# Designing a Minibinder Against a Hydrogenase Expression/Formation Protein

An aspartate stands out in the site considered here, a negative charge on a helical surface that otherwise offers tryptophan, valine and isoleucine side chains close by. The target is a hydrogenase expression/formation protein from Pseudomonadota, and the sequence used may be one domain of it.

Target sequence: MNDYAAPNLDSLAALLERQALRHGIACVDAAGLDAFVAKGGDVLILLTEDPARSPETWDVAVILPEILKTCGRRLRAAALMPADSREVAARYGITRYPAQLFLRDGGYVGVLEGMLDWDAWGGAVARKLALPVGRAPSIGIPVRGPASDSACH

The starting design is a helical minibinder of 84 residues: SREEELYRIMREILREARREIENEDIYEMIEGLLEELVERLIMIERGEADEETRREARLLIKRLRKIFRVLGLDFLIEILEEMR

Predicted starting complex, target first:
Amino acid sequence: MNDYAAPNLDSLAALLERQALRHGIACVDAAGLDAFVAKGGDVLILLTEDPARSPETWDVAVILPEILKTCGRRLRAAALMPADSREVAARYGITRYPAQLFLRDGGYVGVLEGMLDWDAWGGAVARKLALPVGRAPSIGIPVRGPASDSACH
Amino acid sequence: SREEELYRIMREILREARREIENEDIYEMIEGLLEELVERLIMIERGEADEETRREARLLIKRLRKIFRVLGLDFLIEILEEMR
């Protein structure tokens, strides 16, 4: 059976191990992600789902090394298996997989979620890397009062 | 026959992908998806496909189209459309 047509959790684990060995995309759990991020700089964190439910998770994970090559900046990358991805995704309000979370020096920069972000991946990555550090998306409207400046959330 | 044409188109895509793509995991992904797609398209041609088979074929085409676009290989999207 061709793992690339019908991947499962074991295939994903093996793929992420290959990506770490061959392409420097660290495969970490949620605690290891904290250490990875603490080293600083711009990072891309691939959050995954069971490939049986999300075939696009597999496609993204396979292609990611080539996308990283096309970035005009040094960008460190890590990927997490689905259980650890759910923990991290909850921190940032991320609900669609696969997701590419962008952090800079531990601060939130942006996210590319799901299928809708794929058609222009290279440009989308470049645009995310150009964003300032900010707050992760939330469900509420930021509240500052009518006369206050932008310092209130 | 249409079946022979589908295999010819698959071989053409794979020949070009081998020339353009150095990453073996990516090449093998494209090969696997195309093999699954051609199997389903042949079932459709023979009148042997159920609705799930038709849905799977549409999803495989969608995935391949996205992969080629992401890799900057839009000319392969044009060749893939010949399978329709």

All structures and binding effects here are computed rather than measured, and they may be mistaken.

The binder meets the target with its second and third helices. Helix 2 runs past target Tyr4 and Ala5 and covers target Val62 and Ile63. Helix 3 faces that aspartate, target Asp59, and continues toward target Trp118 and Trp121. Each variant is compared with its parent, the best design up to that point.

## Around the target's central helix

The first variant changes binder asparagine 23 to lysine. The asparagine sits in a loop and only grazes target His23, Val62, Pro65 and Glu66. The replacement is computed to be unfavorable, so the starting design remains the parent. The lysine rests against target Glu66 but also approaches target Lys69, and binder Asp25 loses its hydrogen bond to target Tyr4. Repulsion between the lysines may outweigh any attraction to the glutamate.

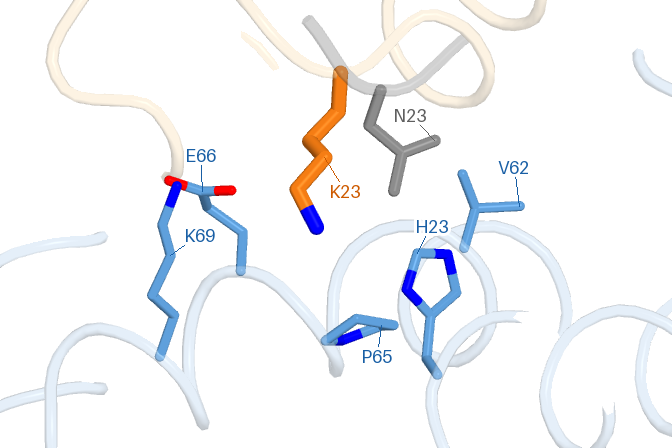
Binder asparagine 23 (gray) to lysine (orange), with target His23, Val62, Pro65, Glu66 and Lys69 in blue. These views use one predicted model apiece and draw its polar contacts as dashes; a bond that most other predictions lack is treated as absent in the text.

On helix 3, the next replacement is arginine 63 to leucine. The arginine forms a salt bridge with target Asp59. This variant scores below the parent. Leucine hardly reaches target Asp59 or Trp118, the binder shifts, and contacts with target Tyr4 and Trp121 are lost elsewhere. The charge pair probably helps hold both helices in register.

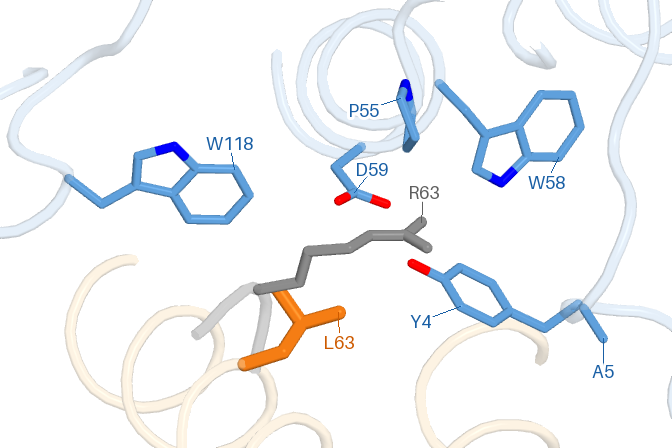
Binder arginine 63 to leucine, near target Pro55, Trp58, Asp59 and Trp118.

Binder Ile26, on helix 2, lies against target Val62, Ile63 and Glu66. Changing isoleucine 26 to methionine is predicted to be deleterious. Methionine touches the same residues, so the contacts do not explain the result, although a more flexible side chain may cost more to hold in place.

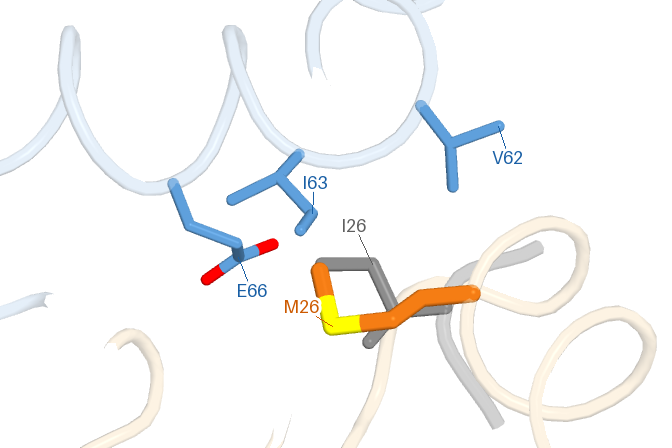
Binder isoleucine 26 to methionine, against target Val62, Ile63 and Glu66.

A turn farther along comes methionine 29 to glycine, at a position that spans target Tyr4, Asp59, Val62 and Ile63. The replacement is predicted to be about neutral, and the parent is retained. Glycine only brushes target Tyr4, but new contacts appear: binder Asn23 hydrogen bonds to target Glu66, the backbone of binder Gly32 does so to target Asn2, and binder Glu36 meets target Met1. These may compensate, or the methionine may contribute less than its reach suggests.

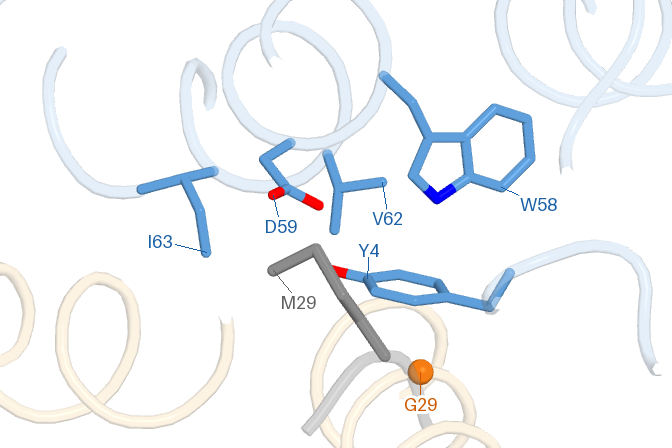
Binder methionine 29 to glycine, with target Tyr4, Trp58, Asp59, Val62 and Ile63.

## Opposite target Ala5 and Asp59

One variant combines glutamate 36 to leucine with arginine 63 to isoleucine. In the parent, the glutamate on helix 2 touches target Ala5, while the arginine pairs with target Asp59. The combination scores far below the parent. The binder cannot be placed reliably on the target, so there are no new contacts to interpret. Loss of the salt bridge is a plausible cause, but neither replacement is tested alone.

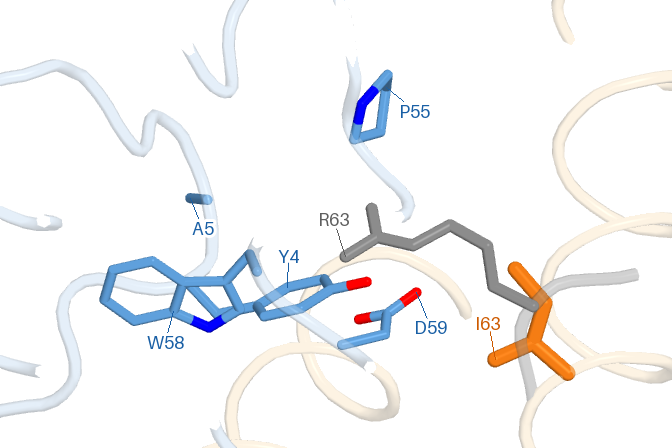
Binder arginine 63 to isoleucine, with target Tyr4, Ala5, Pro55, Trp58 and Asp59.

Taken by itself, arginine 63 to alanine puts a methyl group where the binder pairs with target Asp59. It is computed to be strongly unfavorable, again with no dependable binding arrangement. Alanine has neither the charge nor the length of arginine, and either could matter.

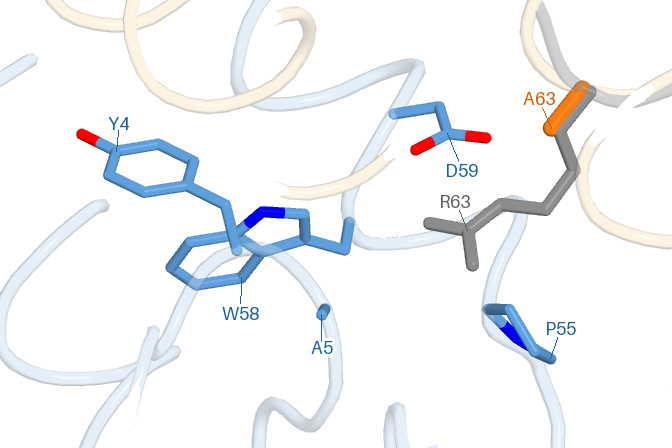
Binder arginine 63 to alanine, overlaid on the parent's pose beside target Pro55, Trp58 and Asp59.

Arginine 63 to methionine offers the same target aspartate a long, flexible, uncharged neighbor. This variant falls far below the parent in the predictions, and its position on the target is uncertain. Length alone apparently cannot stand in for arginine, which points to the charged, hydrogen-bonding tip.

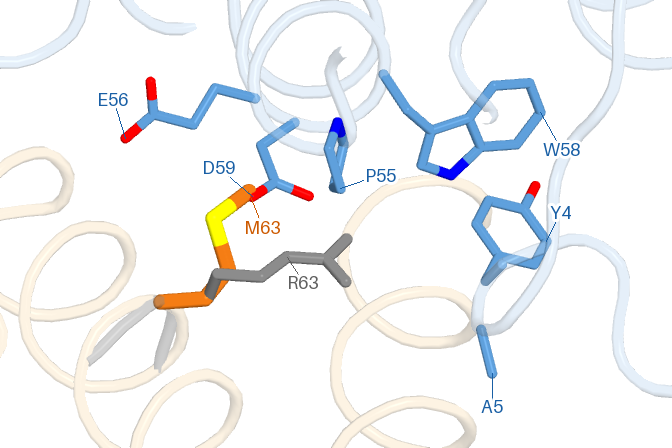
Binder arginine 63 to methionine, overlaid on the parent's pose beside target Pro55, Glu56, Trp58 and Asp59.

## The polar rim

Farther along helix 3, binder Arg69 lies against target Asp119. The replacement of arginine 69 to histidine is predicted to be deleterious. Histidine keeps that contact, leaving no clear structural explanation. Because it is mostly uncharged at neutral pH, it may be a poorer electrostatic match for the aspartate.

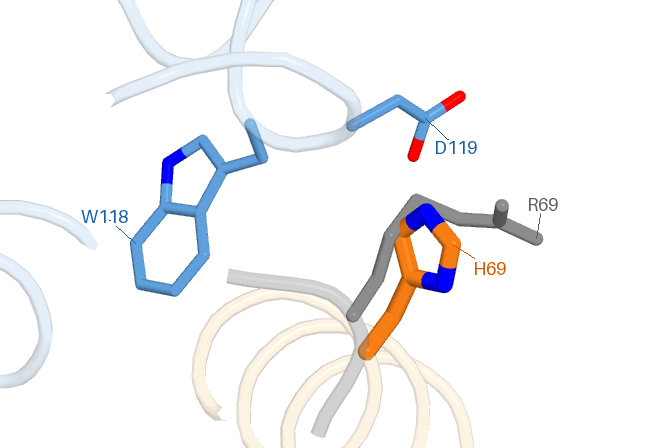
Binder arginine 69 to histidine, next to target Trp118 and Asp119.

On helix 2, aspartate 25 to asparagine exchanges an acid for an amide of similar shape. The aspartate forms salt bridges with target Arg18 and Arg22, and both rests on and hydrogen bonds to target Tyr4. The variant scores below the parent. Asparagine preserves the hydrogen bond but loses the salt bridges and the packing, while binder Asn23 gains a hydrogen bond to target Glu66. The negative charge seems to be what suits this arginine-lined corner.

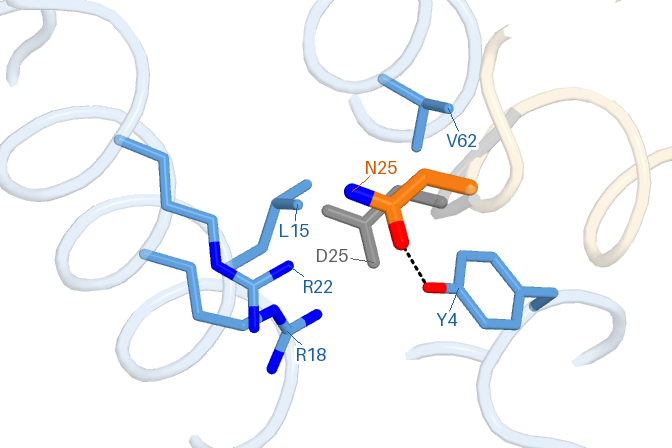
Binder aspartate 25 to asparagine, among target Tyr4, Leu15, Arg18, Arg22 and Val62.

Binder Glu28 also leans on target Tyr4, and glutamate 28 to lysine reverses its charge. The replacement is computed to be favorable, and this variant becomes the parent. Lysine rests on the same tyrosine, and binder Ile67 loses contact with target Ile63, so the contacts offer no evident reason for the gain. One possibility is that lysine relieves repulsion among the many acidic residues of helix 2.

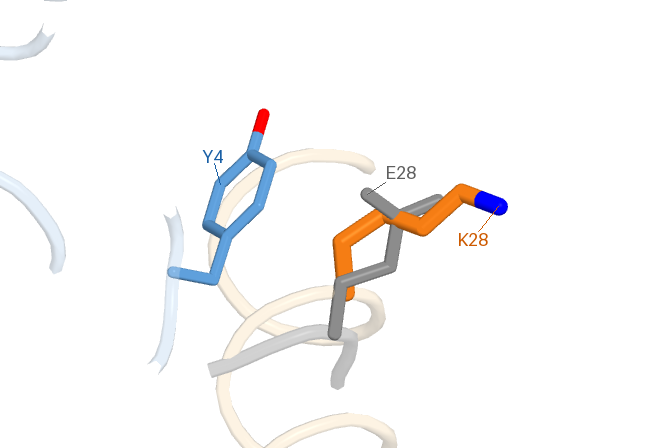
Binder glutamate 28 to lysine, beside target Tyr4.

## The middle of the interface

The next variant changes leucine 33 to histidine on helix 2. The leucine touches target Ala5 in the starting design but has no consistent partner in the present parent. The replacement is predicted to be beneficial and is carried forward with Lys28. Histidine forms a hydrogen bond to target Asp59, probably giving the carboxylate a polar partner that leucine cannot supply. The surroundings adjust as well: binder Met29 trades target Tyr4 for Trp58, binder Lys66 trades target Trp118 for Met115, binder Arg63 reaches target Pro55, and binder Arg69 gives up a salt bridge to target Asp119.

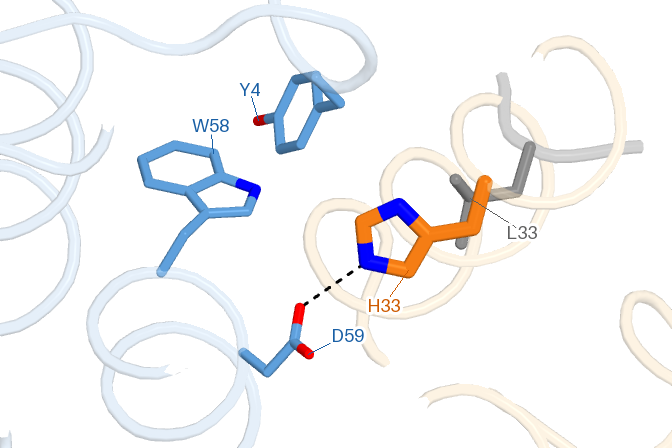
Binder leucine 33 to histidine, with target Tyr4, Trp58 and Asp59.

Arginine 63 to leucine now returns in this new background, where the arginine touches target Pro55 and shares target Asp59 with binder His33. The variant scores far below its parent. Leucine settles against target Trp118, as do binder Lys66 and Ile67, while contacts with target Ala5, Trp58 and Met115 disappear. It seems that neither the histidine nor the extra nonpolar packing makes up for the salt bridge.

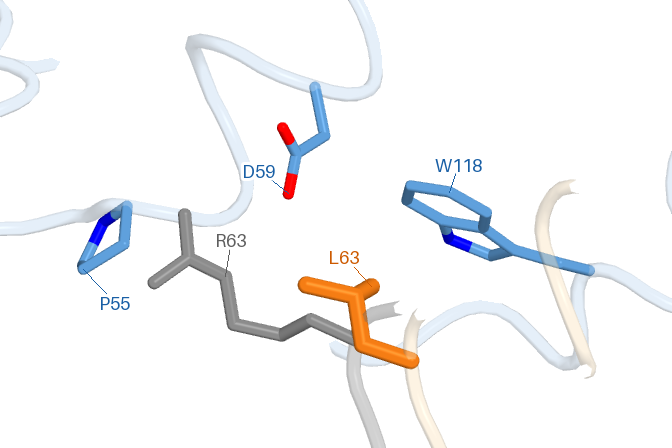
Binder arginine 63 to leucine, with target Pro55, Asp59 and Trp118.

Another variant joins arginine 63 to alanine with leucine 71 to glutamate, both on helix 3. The arginine contacts target Pro55 and Asp59, and the leucine lies against target Glu66. Together they are computed to be strongly unfavorable. Alanine scarcely reaches the aspartate, glutamate finds no stable partner, and binder Val70 leaves target Trp118, although binder Asn23 and Ile26 gain contacts. The missing salt bridge could be sufficient explanation. An acid near target Glu66 might add repulsion, but its effect cannot be separated.

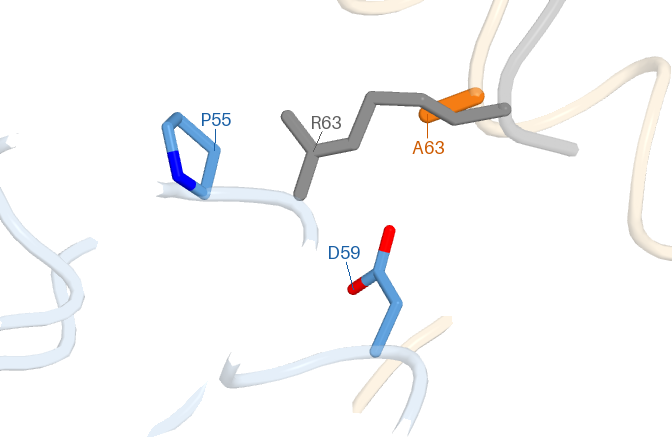
Binder arginine 63 to alanine, opposite target Pro55 and Asp59.

On helix 2, methionine 29 to isoleucine comes together with glutamate 31 to arginine. The methionine now covers target Trp58, Asp59, Val62 and Ile63, whereas the glutamate only skims target Asn2. The pair is predicted to be deleterious. Isoleucine keeps the methionine's partners except target Ile63, and arginine makes no lasting contact. Since glycine is tolerated at position 29 in the starting design, lost packing alone is an unconvincing cause. The branched side chain may fit awkwardly, or the charge reversal may be responsible.

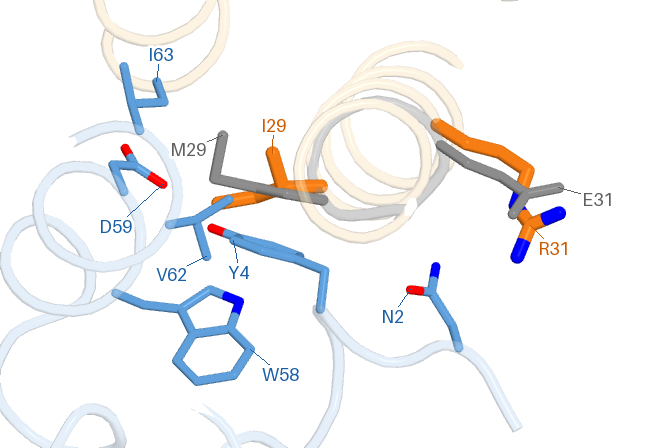
Binder methionine 29 to isoleucine and glutamate 31 to arginine, with target Asn2, Tyr4, Trp58, Asp59, Val62 and Ile63.

Histidine 33 to isoleucine places a nonpolar side chain where the binder hydrogen bonds to target Asp59. This variant scores below the parent. Isoleucine makes only a glancing contact with target Ala5, the hydrogen bond is gone, and binder Arg63 no longer touches target Pro55. With both leucine and isoleucine predicted to trail histidine, the position appears to favor a polar partner for the aspartate.

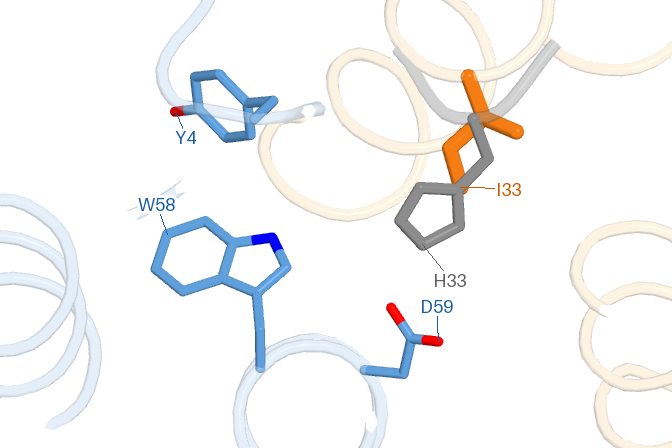
Binder histidine 33 to isoleucine, near target Tyr4, Trp58 and Asp59.

With arginine 63 to histidine, a polar ring takes over the position that meets target Pro55 and pairs with target Asp59. The predicted effect is strongly deleterious. Histidine is barely in contact with the aspartate, binder Met29 parts from target Trp58, and binder Ile67 parts from target Asp59. The side chain that suits position 33 is probably too short and too weakly charged to serve from position 63.

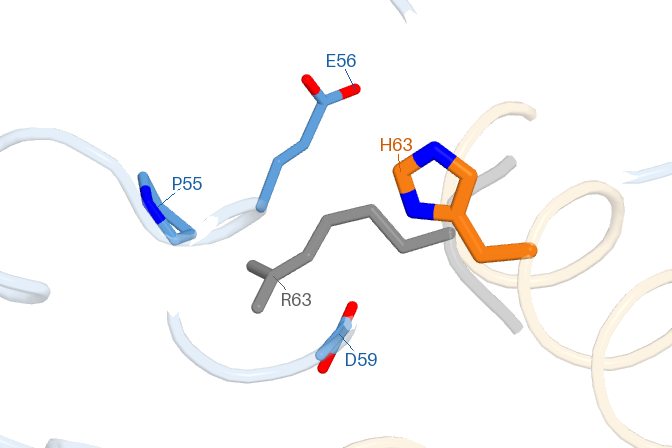
Binder arginine 63 to histidine, with target Pro55, Glu56 and Asp59.

## The nonpolar surface from target Val62 to Trp121

A variant spanning both helices changes methionine 29 to alanine and valine 70 to phenylalanine. In the parent, the methionine contacts target Trp58, Asp59, Val62 and Ile63, and the valine contacts target Ile63 and Trp118. The combination is computed to be favorable, and both replacements are kept.

Alanine touches only target Val62, while phenylalanine extends across target Ile63, Ile67, Trp118 and Trp121. Binder Lys66 and Ile67 move onto target Trp118, leaving target Met115 and Asp59 respectively, and binder Asn23 hydrogen bonds to target His23. The aromatic ring plausibly fills this nonpolar patch more fully, and the small alanine may let the helices settle around it. Neither replacement is tested alone, so the credit belongs to the pair.

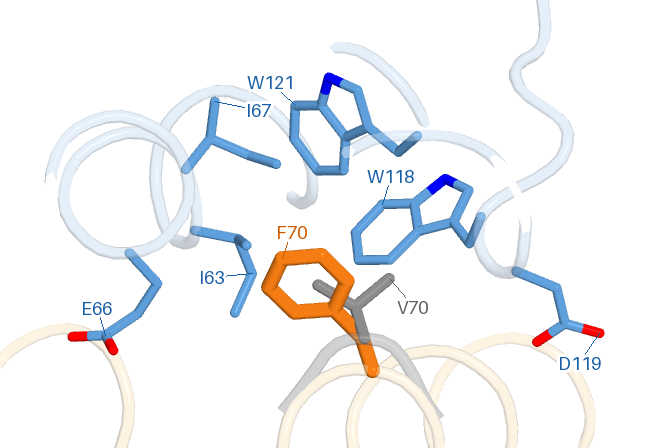
Binder valine 70 to phenylalanine, among target Ile63, Glu66, Ile67, Trp118, Asp119 and Trp121.

## The interface as a whole

That last variant is the best design overall. It carries Lys28, Ala29, His33 and Phe70, scores far above the starting design, and has a confidently predicted interface.

Final sequence: SREEELYRIMREILREARREIENEDIYKAIEGHLEELVERLIMIERGEADEETRREARLLIKRLRKIFRFLGLDFLIEILEEMR

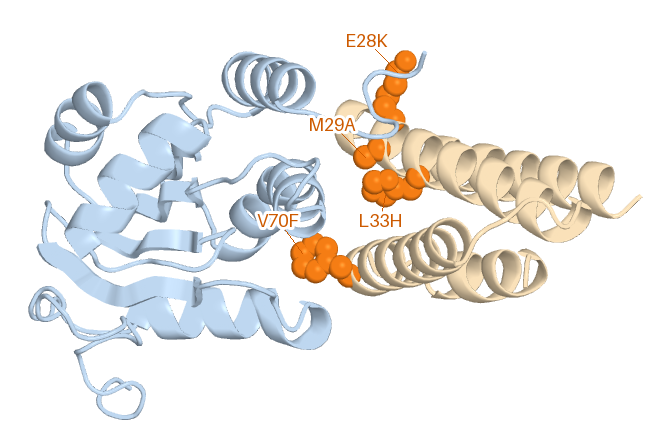
The final complex, with the target in pale blue, the binder in pale orange, and side chains that differ from the start as orange spheres.

Above all, the predictions favor a binder that satisfies target Asp59, with arginine at binder position 63 for a salt bridge and histidine at 33 for a hydrogen bond. They also favor aspartate at binder position 25, facing target Arg18 and Arg22. On the nonpolar surface, they prefer isoleucine at binder position 26 against target Val62 and Ile63, and phenylalanine at 70 against target Trp118 and Trp121, accompanied by alanine at 29. At the binder's rim, lysine is preferred to glutamate at 28 and arginine to histidine at 69, for less certain reasons.

The clearest thing to avoid is replacing binder Arg63, since every small, nonpolar or weakly basic substitute tried appears in a variant that scores below its parent, usually far below. The predictions also disfavor an aliphatic side chain at binder position 33, removing the charge at 25, and a lysine at 23, where it approaches target Lys69.